# Designing a nanobody against 7,8-dihydro-8-oxoguanine triphosphatase

The target was a 7,8-dihydro-8-oxoguanine triphosphatase from the Parcubacteria group, or possibly one domain of it. The site comprised a helix rich in charged residues and the loops around it.

Target sequence: MIHGAGVIVVNKKGEVLMQHRDNKPTIFWPDHWCYPGGSTEANEDFELAARRELEEETGYIADTLYPLIEENYKRTDEEIVRRHIFWTIYDNKQEIKCNEGSEMKFLKLEELEGKKFIPGQKQLCHLAVEQAKAKNLQ

Starting nanobody, 115 residues: QVQLVESGGGLVQAGGSLRLSCAASGFTISGRISAWYRQAPGKEREWVAAIYVTDSNIKYADSVKGRFTISRDNAKNTVYLQMNSLKPEDTAVYYCYVFRGQSYWGQGTQVTVSA

Computed backbone of the complex, before any changes:
Amino acid sequence: MIHGAGVIVVNKKGEVLMQHRDNKPTIFWPDHWCYPGGSTEANEDFELAARRELEEETGYIADTLYPLIEENYKRTDEEIVRRHIFWTIYDNKQEIKCNEGSEMKFLKLEELEGKKFIPGQKQLCHLAVEQAKAKNLQ
Amino acid sequence: QVQLVESGGGLVQAGGSLRLSCAASGFTISGRISAWYRQAPGKEREWVAAIYVTDSNIKYADSVKGRFTISRDNAKNTVYLQMNSLKPEDTAVYYCYVFRGQSYWGQGTQVTVSA
Repeated sequence: MIHGAGVIVVNKKGEVLMQHRDNKPTIFWPDHWCYPGGSTEANEDFELAARRELEEETGYIADTLYPLIEENYKRTDEEIVRRHIFWTIYDNKQEIKCNEGSEMKFLKLEELEGKKFIPGQKQLCHLAVEQAKAKNLQ
Repeated sequence: QVQLVESGGGLVQAGGSLRLSCAASGFTISGRISAWYRQAPGKEREWVAAIYVTDSNIKYADSVKGRFTISRDNAKNTVYLQMNSLKPEDTAVYYCYVFRGQSYWGQGTQVTVSA
């Protein structure tokens, strides 16, 4: 079983940081949108992997990662991934870089409609924004 | 230019303690992911403990919880691993790890726990 980790970065406008994946036949989900993330390295902790992948892909160093969901997800007919997805609030200070993919940008939830996403990620983005709103009210 | 240098390894009897140090030079480790990994002969390297942006944001592998403590002294630019209640299965080369734009590894320090 492959292990994956990802981070949904939410800004104050309720937008989510998304990567537009390269349109290459050699990668999974070419030309799809996804939040930052990737597979764990051998025996790597899920939170460590999430933080590493976020920094690798965006340059962003998150302070607090909040757990969002831990689940099994079918990547292909033959592959199941155990994924831990976290969310965090953007600090409005650090520059977001596009170190992977063709584009890295904050999207409004309404802008997710009509785009291709890795399965289940659009729904998780909505959930992350709900969590961010709830935390801001506290 | 970046270096991570581990020290404090050695031979200890089961039930004993050791304190590993990892001194970083060439960059500041404050606010960065720091971790310890270990590798026994013939086995894959495995994660042991991590300390993240704040010194209170810490996580341990299940096999070492309650026995090992990771800490960081930002003024000395050094990460520590206090290892208590050591068992023979803790015998390994211990590697310091820091992520700062890319992964950096130390050369490793041998820990041997005799029965």

All structures, and all judgments of whether binding rose, fell or held, were computed rather than measured. Numbering is sequential along each chain, not by an antibody scheme. Each round made one or two swaps in the current lead, the best design so far. The starting nanobody had no reliably modelled placement on the target.

## The three binding loops

Round 1, I to A at position 33 in CDR1, was a predicted regression from the starting design. Alanine removed most of a branched hydrophobic side chain, but neither version docked convincingly, so no lost contact could be identified.

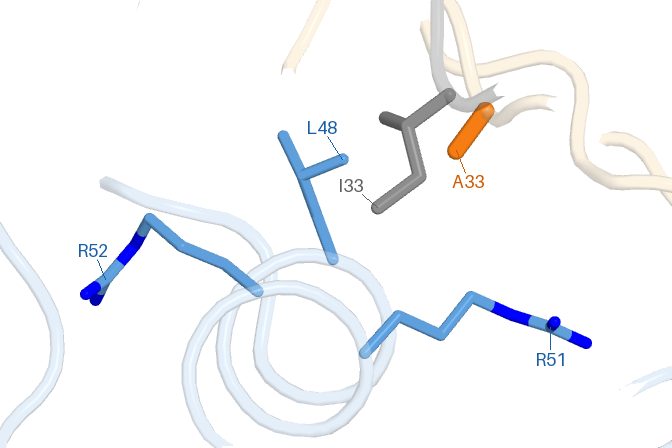
I to A at binder position 33 near target L48, R51 and R52, with the old side chain gray, the new one orange and target residues blue. The close-ups each come from a single predicted structure, whose polar contacts are dashed; the description keeps to bonds found in a majority of the models.

In round 2, modelling placed Y to W at position 52 in CDR2 below the current lead. Tryptophan is bulkier and lacks tyrosine's hydroxyl, though with both placements uncertain, the cause remained open.

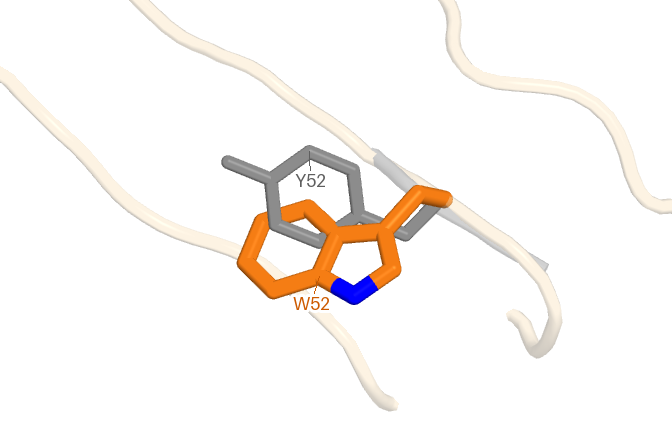
Y to W at position 52, with the old binder laid onto the new pose and no target residue close enough to draw.

Under round 3's CDR3 swaps, Y to R at position 97 and G to Y at position 101, predicted binding was worse. There was still no dependable pose, and neither swap could be blamed individually.

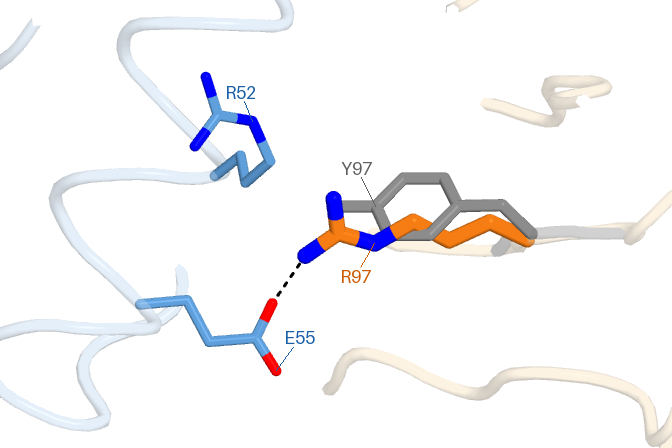
Y to R at position 97 with target R52 and E55, the old binder laid onto the new pose.

Round 4 changed S to E at position 30 in CDR1, and the computed outcome was an improvement. The complex now had a credible pose, yet binder E30 made no consistent contact with the target, so any benefit was presumably indirect. This design became the current lead.

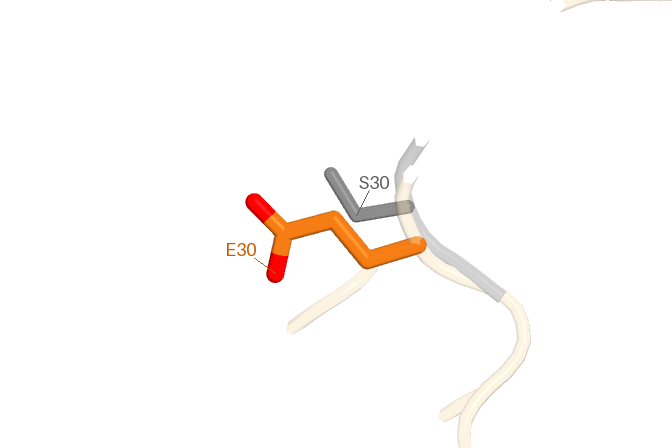
S to E at position 30, with no target residue close enough to draw.

Round 5, G to L at position 31 in CDR1, was a large predicted regression. The glycine had only grazed target I61, and with leucine the pose became unreliable. The loop may have needed glycine's small size or backbone freedom.

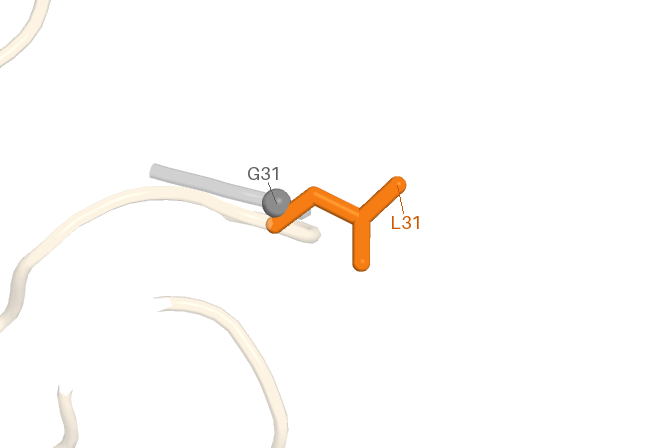
G to L at position 31, with no target residue close enough to draw.

## CDR2 and its neighbours

In round 6, modelling put N to G at position 57 far below the current lead. The asparagine had lightly touched target E47, R51 and D63, whereas the glycine variant had no trustworthy placement. Such faint contacts hardly explained the drop; added loop flexibility may have contributed.

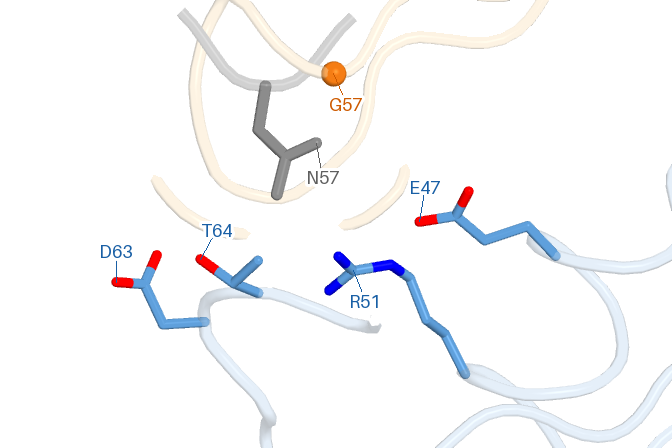
N to G at position 57, with target E47, R51, D63 and T64.

Under round 7's swap, K to R at position 59, predicted binding was much worse. The lysine had packed against target D45 and formed a salt bridge with it. Arginine kept the charge but lost the defined pose, suggesting that its broad, flat tip fitted less well than lysine's compact amine.

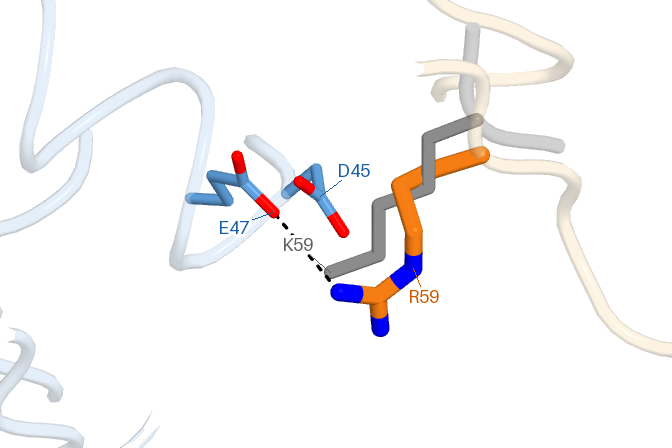
K to R at position 59, with target D45 and E47.

Round 8 changed I to T at position 58, and the predicted result was an improvement. Neither residue held a steady target contact, and binder Y52 lost its packing and backbone hydrogen bond with target L48. The contacts therefore did not explain the gain. T58 joined E30 in the current lead.

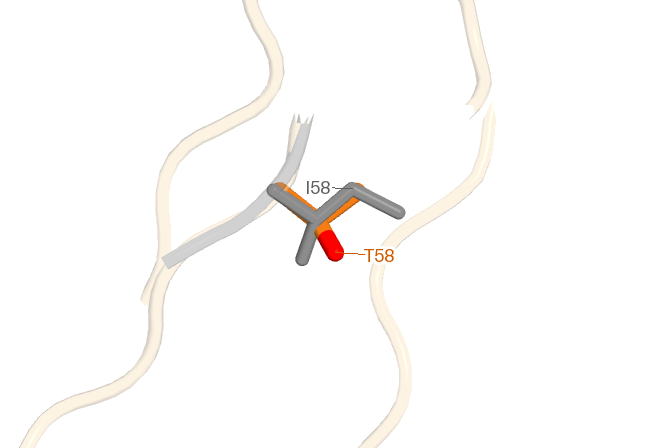
I to T at position 58, with no target residue close enough to draw.

Round 9, T to I at position 54, was a computed regression. Isoleucine packed against target D63, which threonine had only brushed, and binder Y52 gained a hydrogen bond to target D45 and packing on L48. However, binder N57 lost a hydrogen bond to the D63 backbone, and binder K59 lost a salt bridge to target E47. The extra packing apparently did not repay these polar losses.

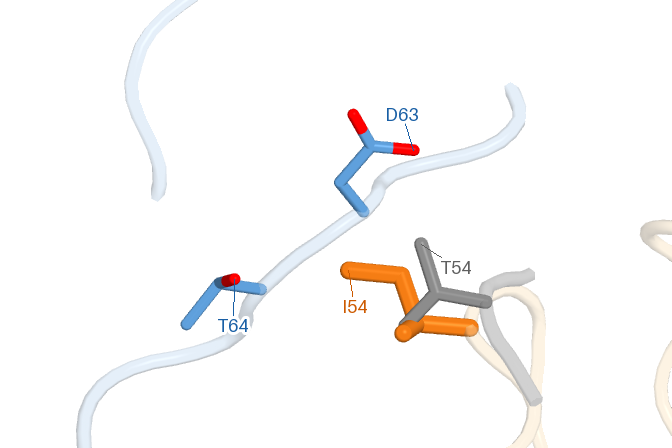
T to I at position 54, with target D63 and T64.

In round 10, modelling placed Y to P at position 52 far below the current lead. The tyrosine had rested on target E47 and R51; with proline, no reliable pose remained. Proline removed the ring's broad surface and constrained the backbone. Since tryptophan had also fared worse, the position seemed to prefer tyrosine's particular shape and chemistry.

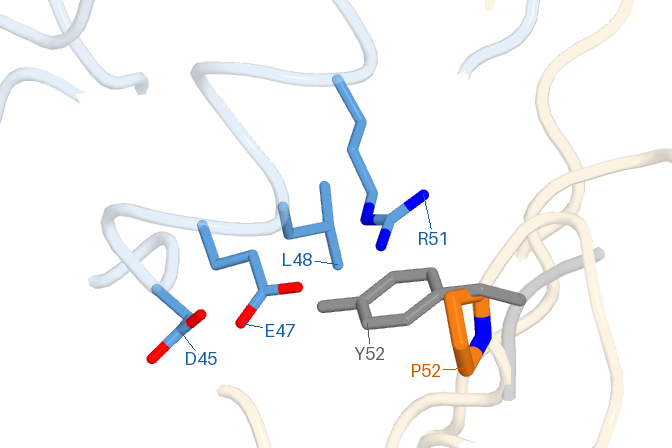
Y to P at position 52 with target D45, E47, L48 and R51, the variant laid onto the earlier design's pose.

Under round 11's pair, G to L at position 31 and V to Y at position 53, predicted binding was worse. Binder G31 had skimmed target I61 and binder V53 had packed on D63, but the variant could not be placed with confidence. Leucine had already been unfavorable alone, so this said little about the tyrosine.

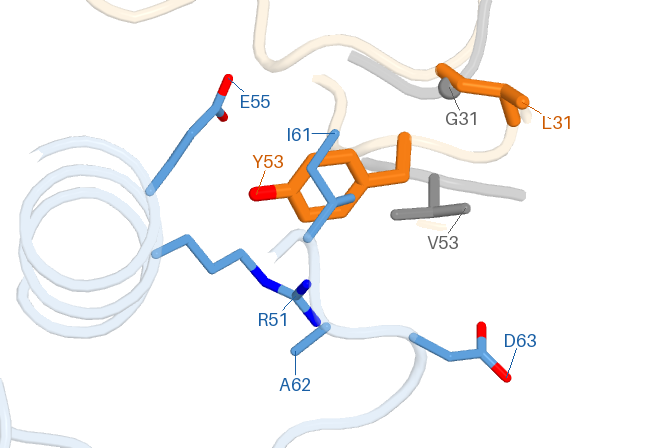
V to Y at position 53 and G to L at position 31, with target R51, E55, I61, A62 and D63.

## CDR3 and the loops beside it

Round 12 changed F to V at position 99 in CDR3, and the predicted outcome was a steep decline. The phenylalanine had lain against target R52, E55 and E56, and without it the pose became uncertain. Long charged side chains offer carbon surface for a ring to cover, which valine was probably too short to reach.

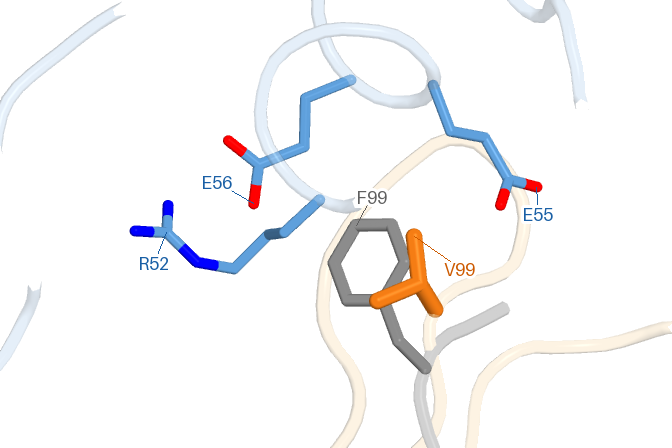
F to V at position 99, with target R52, E55 and E56.

Round 13, G to V at position 31 with S to D at position 103, was a large computed regression. The original residues had marginal contacts with target I61 and R52 respectively, and the variant had no dependable pose. Crowding at position 31 would fit the leucine results, but aspartate near this acidic helix might also have hurt.

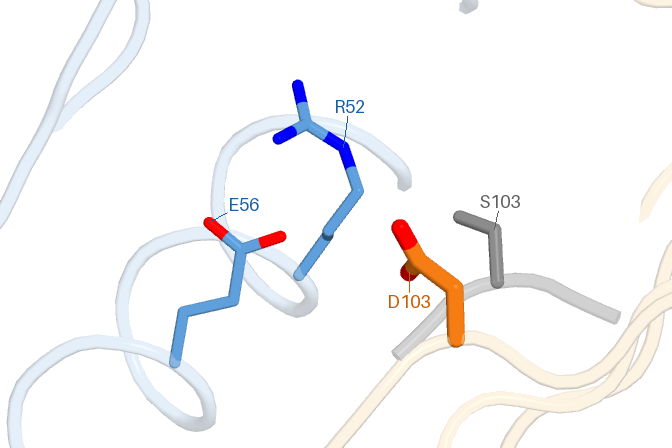
S to D at position 103, with target R52 and E56.

In round 14, modelling placed V to G at position 53 with R to G at position 100 below the current lead. Position 53 stopped packing on target D63, while position 100 still just touched E55. Binder Y52 also lost its packing on target E47.

The framework contacts shifted too. Binder E44 and R45 lost hydrogen bonds to target N43, binder Y37 packed on target A42, and binder W47 gained a backbone hydrogen bond with A42 and packing on target E44. The nanobody seemed to have resettled less favorably, for which either glycine could have been responsible.

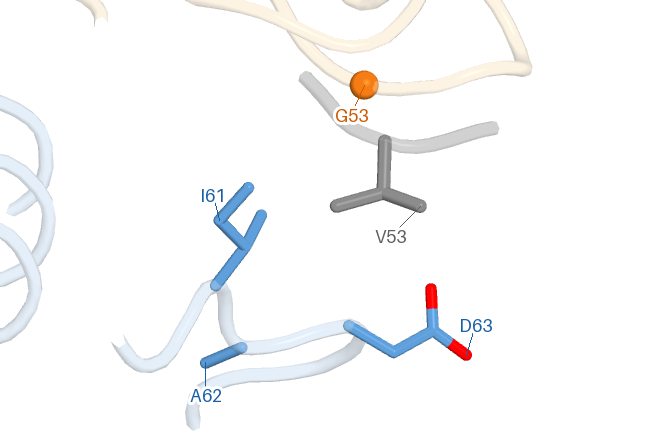
V to G at position 53, with target I61, A62 and D63.

Under round 15's pair, S to T at position 34 and V to K at position 53, predicted binding was much better. Position 34 had no steady target contact before or after. Lysine kept valine's packing on target D63, extended it to I61 and formed a salt bridge with D91. Binder T54 gained a hydrogen bond to D63, although binder G101 lost its backbone hydrogen bond to target E55.

Lysine's long carbon chain and charged tip offered a plausible explanation, but neither swap was tested alone. Both entered the current lead.

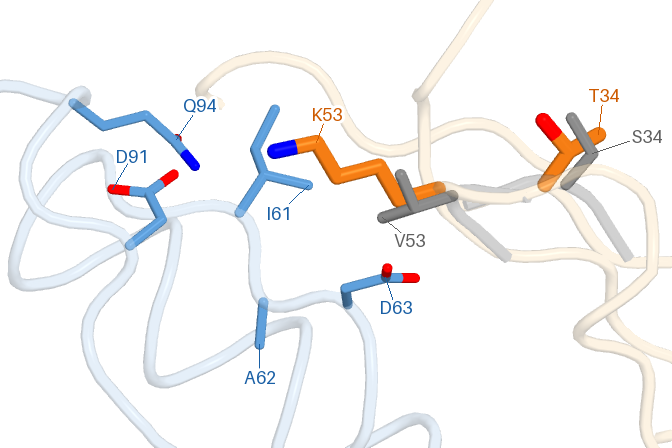
V to K at position 53 and S to T at position 34, with target I61, A62, D63, D91 and Q94.

Round 16 changed Q to R at position 102 in CDR3, and the predicted outcome was an improvement. Neither side chain contacted the target consistently. Longer-range attraction to the acidic surface was possible, but the contacts supplied no explanation. The swap was kept.

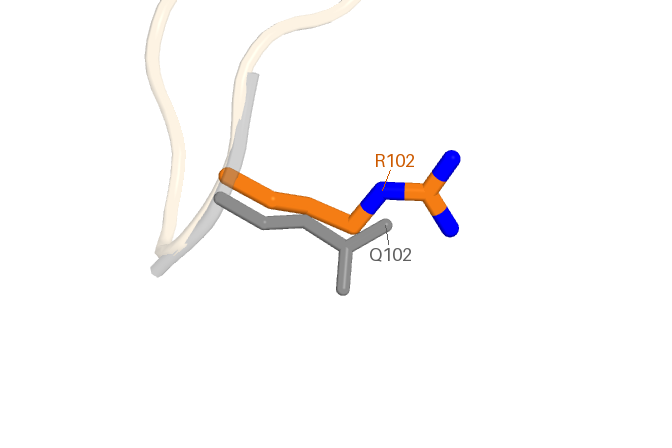
Q to R at position 102, with no target residue close enough to draw.

## The whole interface

The best design was that of round 16, carrying E30, T34, K53, T58 and R102. It had a confidently modelled interface and was predicted to bind far better than the start.

Final sequence: QVQLVESGGGLVQAGGSLRLSCAASGFTIEGRITAWYRQAPGKEREWVAAIYKTDSNTKYADSVKGRFTISRDNAKNTVYLQMNSLKPEDTAVYYCYVFRGRSYWGQGTQVTVSA

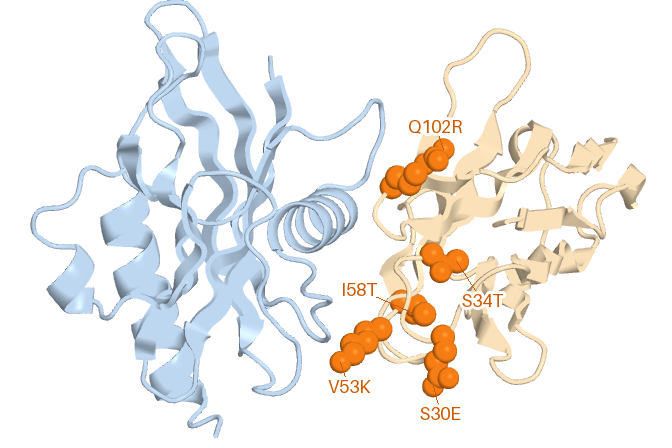
The final complex, with the target pale blue, the binder pale orange and side chains that differ from the start as orange spheres.

The predictions favored positive and polar side chains facing the target's acids. Binder K59 formed salt bridges with target D45 and E47, R32 with E55, and K53 with D91 while packing along I61, A62 and D63. Binder T54 and N57 hydrogen-bonded to target D63, the latter through the target's backbone. In the framework, binder E44, R45 and W47 hydrogen-bonded to target N43, and W47 packed on D45.

Across the helix, the models favored aromatic and hydrophobic cover. Binder Y52 lay on target E47, L48 and R51, with its hydrogen bond to the L48 backbone restored. Binder I33 packed on L48 and R51, and F99 covered R52, E55 and E56.

The predictions argued against enlarging binder G31, shrinking I33, N57 or F99, replacing Y52 with tryptophan or proline, putting isoleucine at 54, or exchanging K59 for arginine. They also favored keeping E30, T58 and R102, which improved computed binding without steady target contacts of their own.